# A minibinder interface with a UspA domain-containing protein

The target is a UspA domain-containing protein from Pseudomonadota.

Target sequence: MSKLILVPVDGSEHSQKAIEFAADWAKTHDGKLHLLHVPEPMTGDEVLVMGGASLTLHATREELEEAGNAILAAAVDVAKSTGQEHVETSLVIGDPAHKIVAKADELNADMIVLGTRGLGEWKSLMLGSVSHKVMQLAHCSCVTVR

Starting binder sequence: MTAEEKLDLVLADPENRRALARFFARIFGDLLRSPNGPAFRGFDPDDPDALEKYAAASPRSAEGYRWNKRVVRRKLAQ

Predicted structure:
Amino acid sequence: MSKLILVPVDGSEHSQKAIEFAADWAKTHDGKLHLLHVPEPMTGDEVLVMGGASLTLHATREELEEAGNAILAAAVDVAKSTGQEHVETSLVIGDPAHKIVAKADELNADMIVLGTRGLGEWKSLMLGSVSHKVMQLAHCSCVTVR
Amino acid sequence: MTAEEKLDLVLADPENRRALARFFARIFGDLLRSPNGPAFRGFDPDDPDALEKYAAASPRSAEGYRWNKRVVRRKLAQ
Repeated sequence: MSKLILVPVDGSEHSQKAIEFAADWAKTHDGKLHLLHVPEPMTGDEVLVMGGASLTLHATREELEEAGNAILAAAVDVAKSTGQEHVETSLVIGDPAHKIVAKADELNADMIVLGTRGLGEWKSLMLGSVSHKVMQLAHCSCVTVR
Repeated sequence: MTAEEKLDLVLADPENRRALARFFARIFGDLLRSPNGPAFRGFDPDDPDALEKYAAASPRSAEGYRWNKRVVRRKLAQ
């Protein structure tokens, strides 16, 4: 019976290492990958000025989906470059830790493979805040990858 | 004036290029940067040339900058 491995991805080099580990593990154990990206909704806006006019920059849901699909496409390429052919993806807007756990429950994932740090968490040798919360909340095995 | 012509005027202003770089970084962080590319560690949104330097780092970075400009172009067309 095939194992299902959930890999949250955010485009960081830590998520790339998580993908590579999970893809190699899945290849060895005849498992399947599910790659998940969870963009957070934007608050606050930047302003462009042109003459006497201004334009508020604001990402729509469609624009978040477009960017997130590009991240997932790149993540799929990483997984396939290590020989994994069975890759599914999901894009879910919201709070990353809660959406990761909810997706793992929905799919009955056997394992969640996490990077140790996400975007913006450069100063710590410890787990990033998302990975830490996922490990506390998850109902399946979690693996962290450096 | 077309949306493309408005985009050119916007990008001529260094303050607008900084605002665009901050928009890129704030919403998506390093979303469209290559995970292995040098632009990730050298991206400074206070540099008015940050997005052009980012775009020059790899084909993936160039695509990210094109995406950012498409977002602005759509909003200018409205």

All structures described here, and every rise, fall or lack of change in affinity, are computed predictions rather than measurements.

## Binder helix 2

Round 1 introduces P35D, and predicted affinity falls relative to the starting design, which remains the parent. Neither proline nor aspartate at this helix 2 position keeps a stable contact with the target. The binder shifts, and its V10 and N16 trade packing on target L48 for V47. Local contacts do not explain the loss.

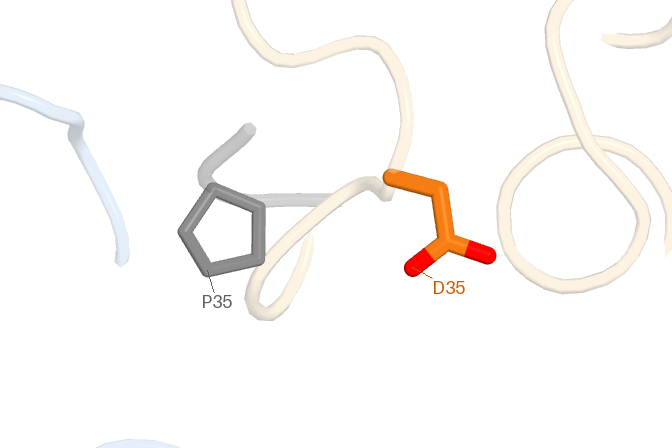
P35D, with the parent superposed on the new pose and no target residue near enough to draw; close-ups show old side chains in gray, new ones in orange and target residues in blue. Here and below, any dashes link polar atoms that lie close in one sampled model; the text follows the consensus of the predictions, so the two can differ.

With F23L in round 2, predicted affinity falls sharply. In the parent, the F23 ring lies against target M42, E46, L57, H58 and A59, bridging two stretches of the target chain. The variant cannot be placed reliably on the target. Leucine is also hydrophobic, so the site probably needs the size and flat face of the ring.

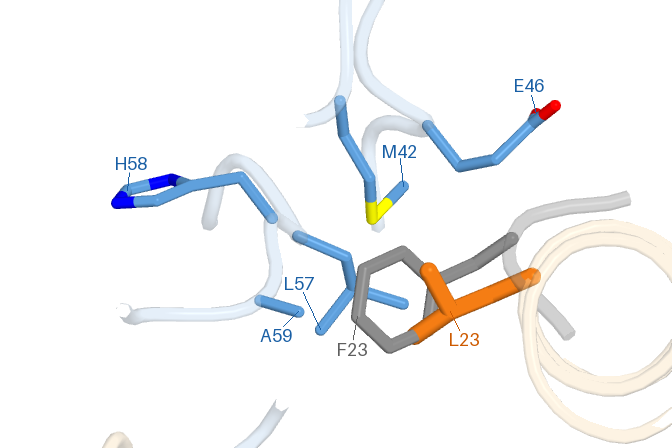
Binder mutation F23L among target M42, E46, L57, H58 and A59.

Round 3 tests F23L+R26K, and predicted affinity again drops steeply. The parent's R26 packs against target M42 and G44, hydrogen-bonds to the G44 backbone and forms a salt bridge with E46. Lysine keeps the charge but lacks arginine's broad hydrogen-bonding group. No dependable pose emerges, but F23L alone has that effect, so the cost of R26K is unknown.

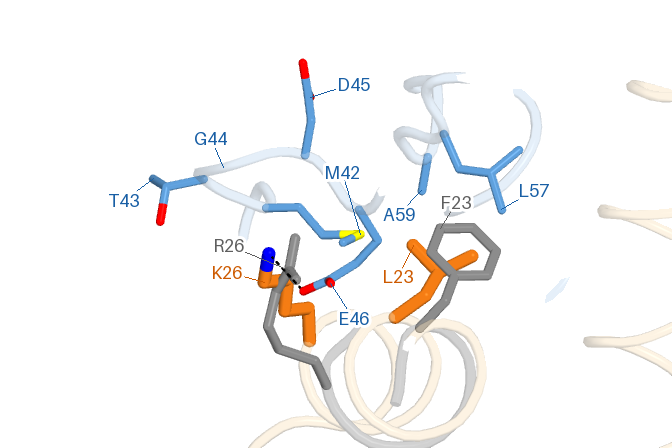
F23L+R26K beside target residues M42 to E46, L57 and A59.

## Binder helix 4 and neighboring positions

In round 4, K6I+R60M lowers predicted affinity. In the parent, K6 of helix 1 rests against target M50, while R60 of helix 4 only grazes target A74. Both mutations exchange a positive charge for a hydrophobic side chain. The variant's position on the target is uncertain, and the loss cannot be assigned to either mutation.

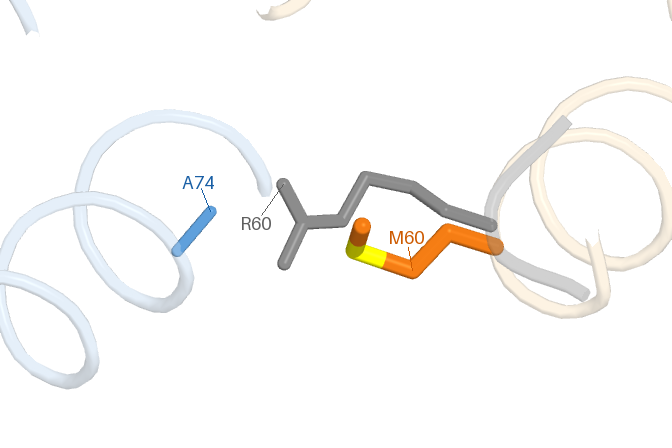
R60M near target A74, with the variant superposed on the parent's pose.

Predicted affinity also falls in round 5, with R60M+V72A. The binder shifts, and its M60 settles among target G11, S15, Q16, I19, I71, A74 and A75, a largely nonpolar patch. Binder A72, however, loses the contact that valine makes with target L48, and binder V71 leaves target E63. The new packing may not repay these losses, although methionine at position 60, present in both rounds 4 and 5, could itself be unfavorable.

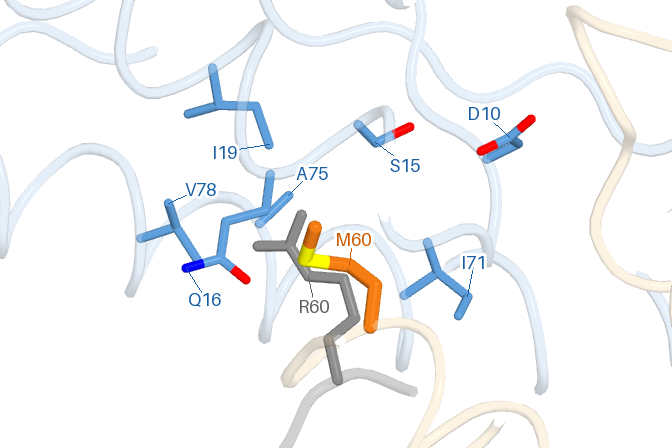
R60M among target D10, S15, Q16, I19, I71, A75 and V78, with the parent superposed on the new pose.

Round 6, L32I+K75Y, leaves predicted affinity essentially unchanged. Binder position 32 has no lasting contact in either form. The parent's K75 touches target L55, hydrogen-bonds to the H58 backbone and pairs with E63. Tyrosine gives up that salt bridge but lies along target L55 to H58, bonding to the backbones of both T56 and H58. Gains and losses appear to cancel in the shifted pose, and the parent is kept.

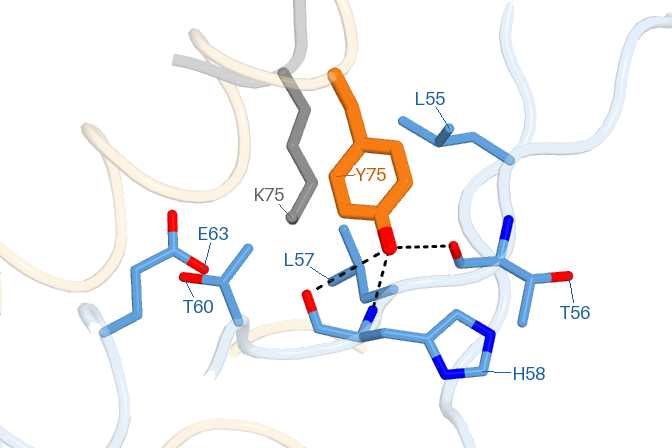
K75Y alongside target L55 to H58, T60 and E63.

## Binder helix 2 and its flanking contacts

Round 7 introduces A21S+I27H, and predicted affinity rises. Binder position 21 has no stable target contact before or after. Whereas I27 packs against target A59, H27 lightly touches target T43, G44, A59, L64, A67 and I71. A polar ring may suit this border between loop backbone and nonpolar side chains, though the two mutations are not tested separately. The pose also shifts, adding a backbone hydrogen bond between binder L31 and target G11 and a salt bridge between binder R60 and target D77, while some helix 1 packing is lost. This variant becomes the parent.

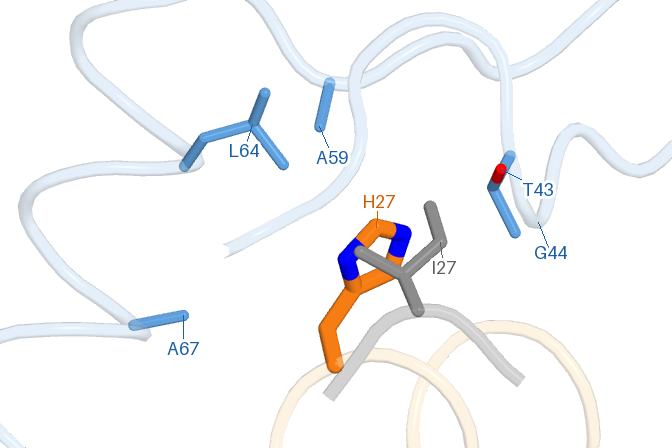
I27H near target T43, G44, A59, L64 and A67, with the earlier binder superposed on the new pose.

In round 8, R26Q+L76A causes a large fall in predicted affinity. The parent's R26 contacts target G44 and pairs with E46, and its L76 lies against target M50. Glutamine cannot form the salt bridge, and alanine has little of leucine's reach. Either loss could explain why the variant has no well-defined pose.

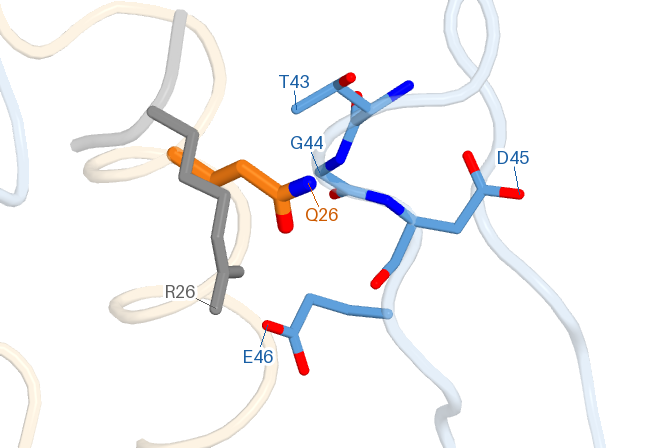
R26Q beside target T43 to E46, with the variant superposed on the parent's pose.

Round 9 brings K6E+L32A, and predicted affinity falls steeply. In the parent, K6 packs against target M50, and L32 just brushes target G11 and A74. The variant cannot be docked with confidence. Charge reversal may be unwelcome near this acidic target, or the smaller residue at position 32 may loosen the binder's own packing, but the contacts do not settle the matter.

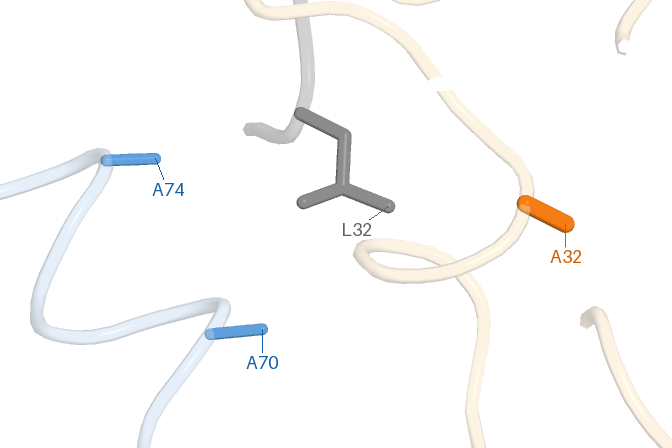
L32A near target A70 and A74, with the variant superposed on the parent's pose.

For L20F+L31V in round 10, predicted affinity falls far below the parent's. Binder L20 skims target L48 and L57, whereas F20 skims only L48. Binder L31 packs against target G11 and shares a backbone hydrogen bond with it, and V31 keeps neither interaction. The shorter, beta-branched valine may fit this helix poorly, although the added bulk at position 20 could also contribute.

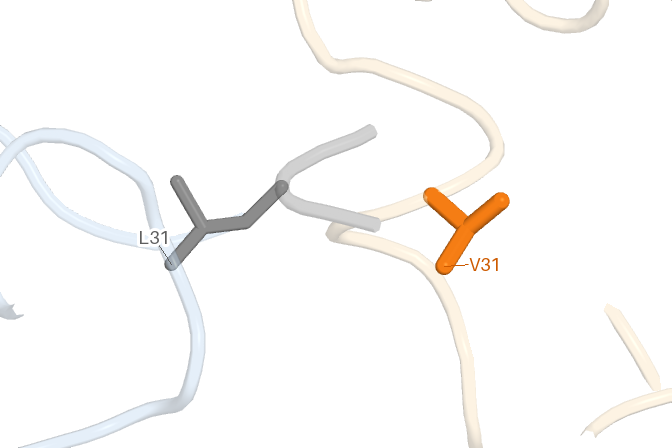
L31V, with the parent superposed on the new pose and no target residue close enough to show.

Round 11 tests S34A+N36G, and predicted affinity rises. Binder A34 makes a glancing contact with target G11 where serine has no steady one, and position 36 has no stable contact in either design. The benefit may be indirect: in the shifted pose, binder H27 packs against target M42 and hydrogen-bonds to the G44 backbone, and binder V10 regains target L48. The backbone bond between binder L31 and target G11 is lost, so it appears dispensable. Both mutations are carried forward.

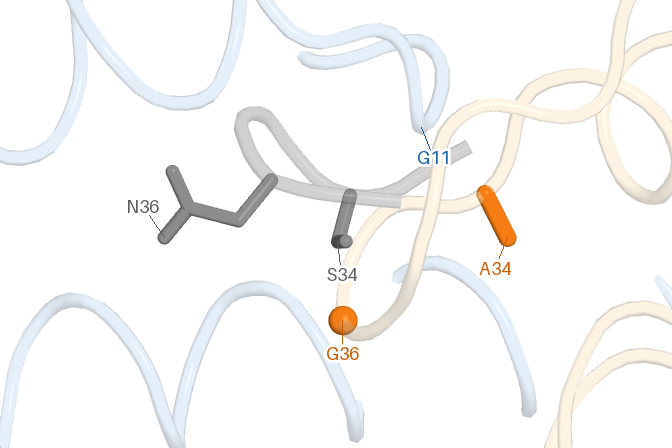
S34A+N36G near target G11, with the earlier binder superposed on the new pose.

With H27V in round 12, predicted affinity falls sharply. The parent's histidine packs against target M42 and A59 and bonds to the G44 backbone. Valine only brushes target M42, A59 and A67, and its side chain cannot form hydrogen bonds. As the binder shifts, its F28 also loses target A59 and E63. This single mutation suggests that position 27 benefits from the reach and polarity of histidine, consistent with round 7.

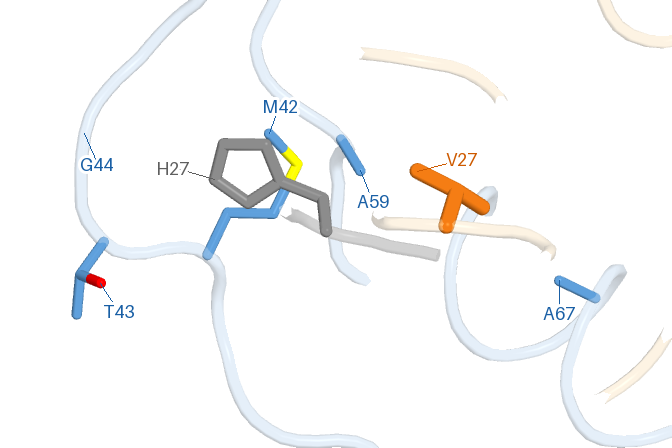
H27V among target M42, T43, G44, A59 and A67.

Round 13, V10H+N16R, lowers predicted affinity by a wide margin. In the parent, V10 sits against target L48 and M50, while N16 contacts target L48 and hydrogen-bonds to the V49 backbone. The variant yields no reliable pose. Larger polar or charged side chains probably fit poorly against this hydrophobic strand, though either mutation could be responsible.

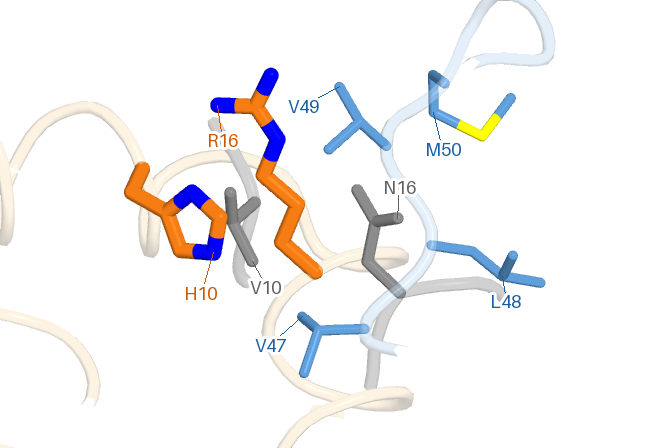
V10H+N16R along target V47, L48, V49 and M50.

## The C-terminal half of binder helix 2

In round 14, D30P makes predicted affinity fall. The parent's D30 packs against target H37 but lies close to the like charge of target D10. Proline removes that repulsion, yet only grazes target G11 and L119, and the shifted binder loses the salt bridge from its R26 to target E46. Proline lacks a backbone amide hydrogen and may distort the helix enough to outweigh any electrostatic relief.

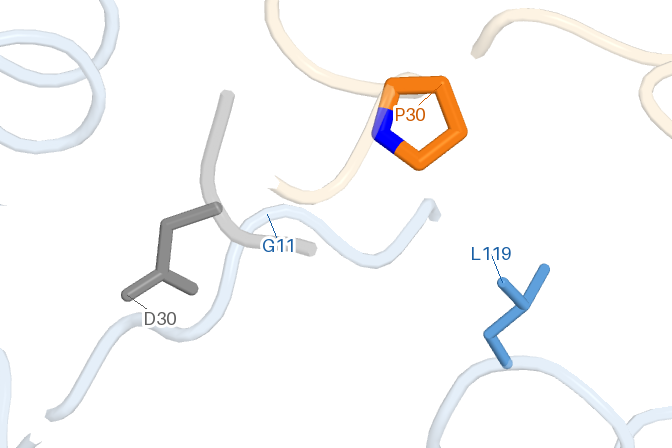
D30P near target G11 and L119, with the parent superposed on the new pose.

Round 15 introduces N16H+F28Y, and predicted affinity drops steeply. Binder H16 preserves asparagine's contacts with target L48 and V49. Binder F28 packs against target A59, E63, L64 and A67, whereas Y28, in a shifted pose, lies against A67 and A70. The added hydroxyl may be hard to accommodate in this mostly nonpolar site, although a cost from N16H is not excluded.

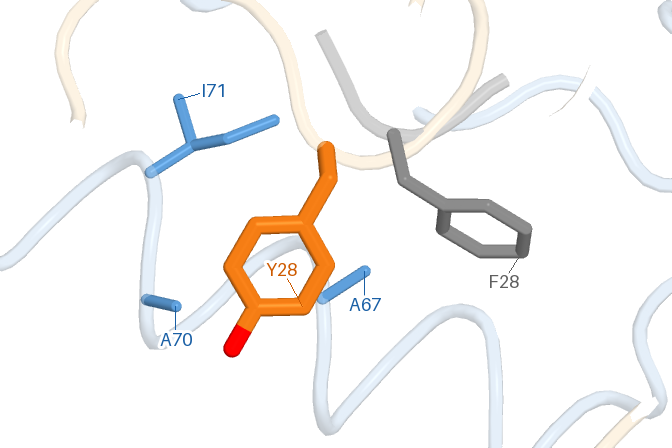
F28Y beside target A67, A70 and I71, with the parent superposed on the new pose.

With P35M in round 16, predicted affinity rises sharply. The parent's P35 now packs against target G11 and E13, whereas methionine has no persistent target contact. Nearby, binder R33 gains packing on target S12 and binder A34 on target G11, while binder R22 loses its salt bridge with target E46. These modest changes do not fully explain the gain. Methionine favors helices more than proline or the aspartate of round 1, so it may stabilize this end of helix 2, though that round has a different parent. The variant becomes the parent.

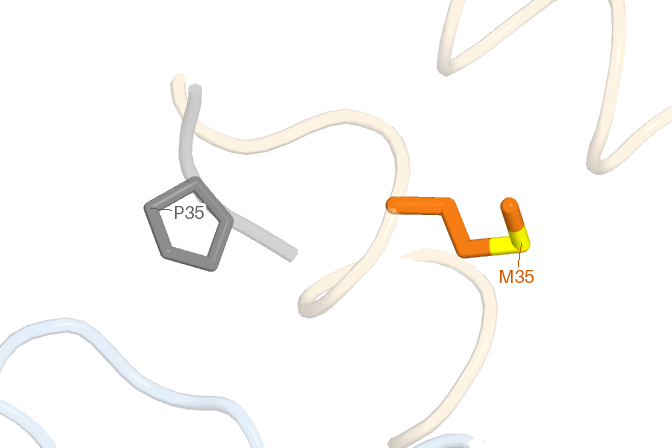
P35M, with the earlier binder superposed on the new pose and no target residue within drawing range.

Round 17 tests F28V+D30K, and predicted affinity falls heavily. Valine removes the ring that the parent sets against target A59, E63, L64 and A67. Lysine replaces the aspartate beside target D10 and H37 and could in principle attract D10, but no trustworthy pose is available to show this. Loss of the ring is a plausible cause, and the effect of D30K alone remains unknown.

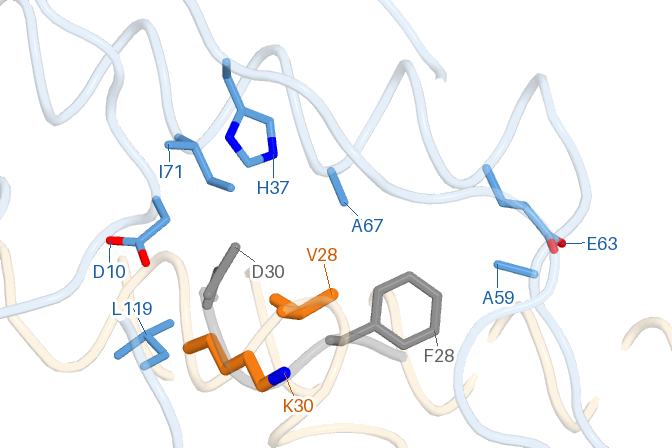
F28V+D30K with target D10, H37, A59, E63, A67, I71 and L119.

## The interface as a whole

The best design is that of round 16, which carries A21S+I27H+S34A+P35M+N36G. Its predicted affinity is far above that of the starting design, and its interface is modelled with confidence.

Final binder sequence: MTAEEKLDLVLADPENRRALSRFFARHFGDLLRAMGGPAFRGFDPDDPDALEKYAAASPRSAEGYRWNKRVVRRKLAQ

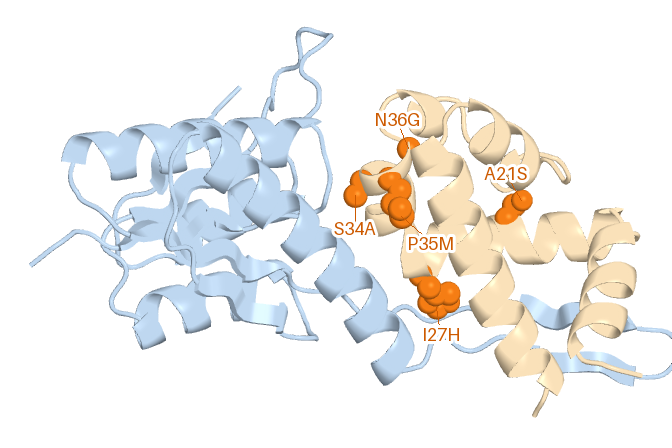
The final complex, with the target in pale blue, the binder in pale orange and side chains that differ from the start as orange spheres.

The predictions favor an interface centered on binder helix 2. Single mutations support phenylalanine at position 23, against target E46 and L57 to A59, and histidine at position 27, beside target M42 and A59. Paired mutations suggest, less directly, keeping arginine at position 26 for target E46 and the G44 backbone, phenylalanine at 28 for the surface around target L64 and A67, and leucine at 31 for target A67 and I71. At the end of this helix, the predictions favor M35 and the A34 and G36 pair, although these binder residues make little direct contact.

On the flanks, the favored design holds the target's L48 to M50 strand with a compact hydrophobic residue at binder position 10 and a hydrogen-bonding asparagine at 16. In helix 4, binder W67, R74 and K75 meet the acidic target pair E63 and E66, and binder L76 covers target M50 and L55. Tyrosine appears tolerated at binder position 75.

The predictions argue against smaller aliphatic replacements for the binder's central rings, proline at position 30 and aspartate at 35, and more tentatively against tyrosine at 28 and bulky polar residues at 10 and 16. Overall they favor preserving the central rings and polar contacts while adjusting the helix that presents them, since added packing elsewhere does not reliably raise predicted affinity.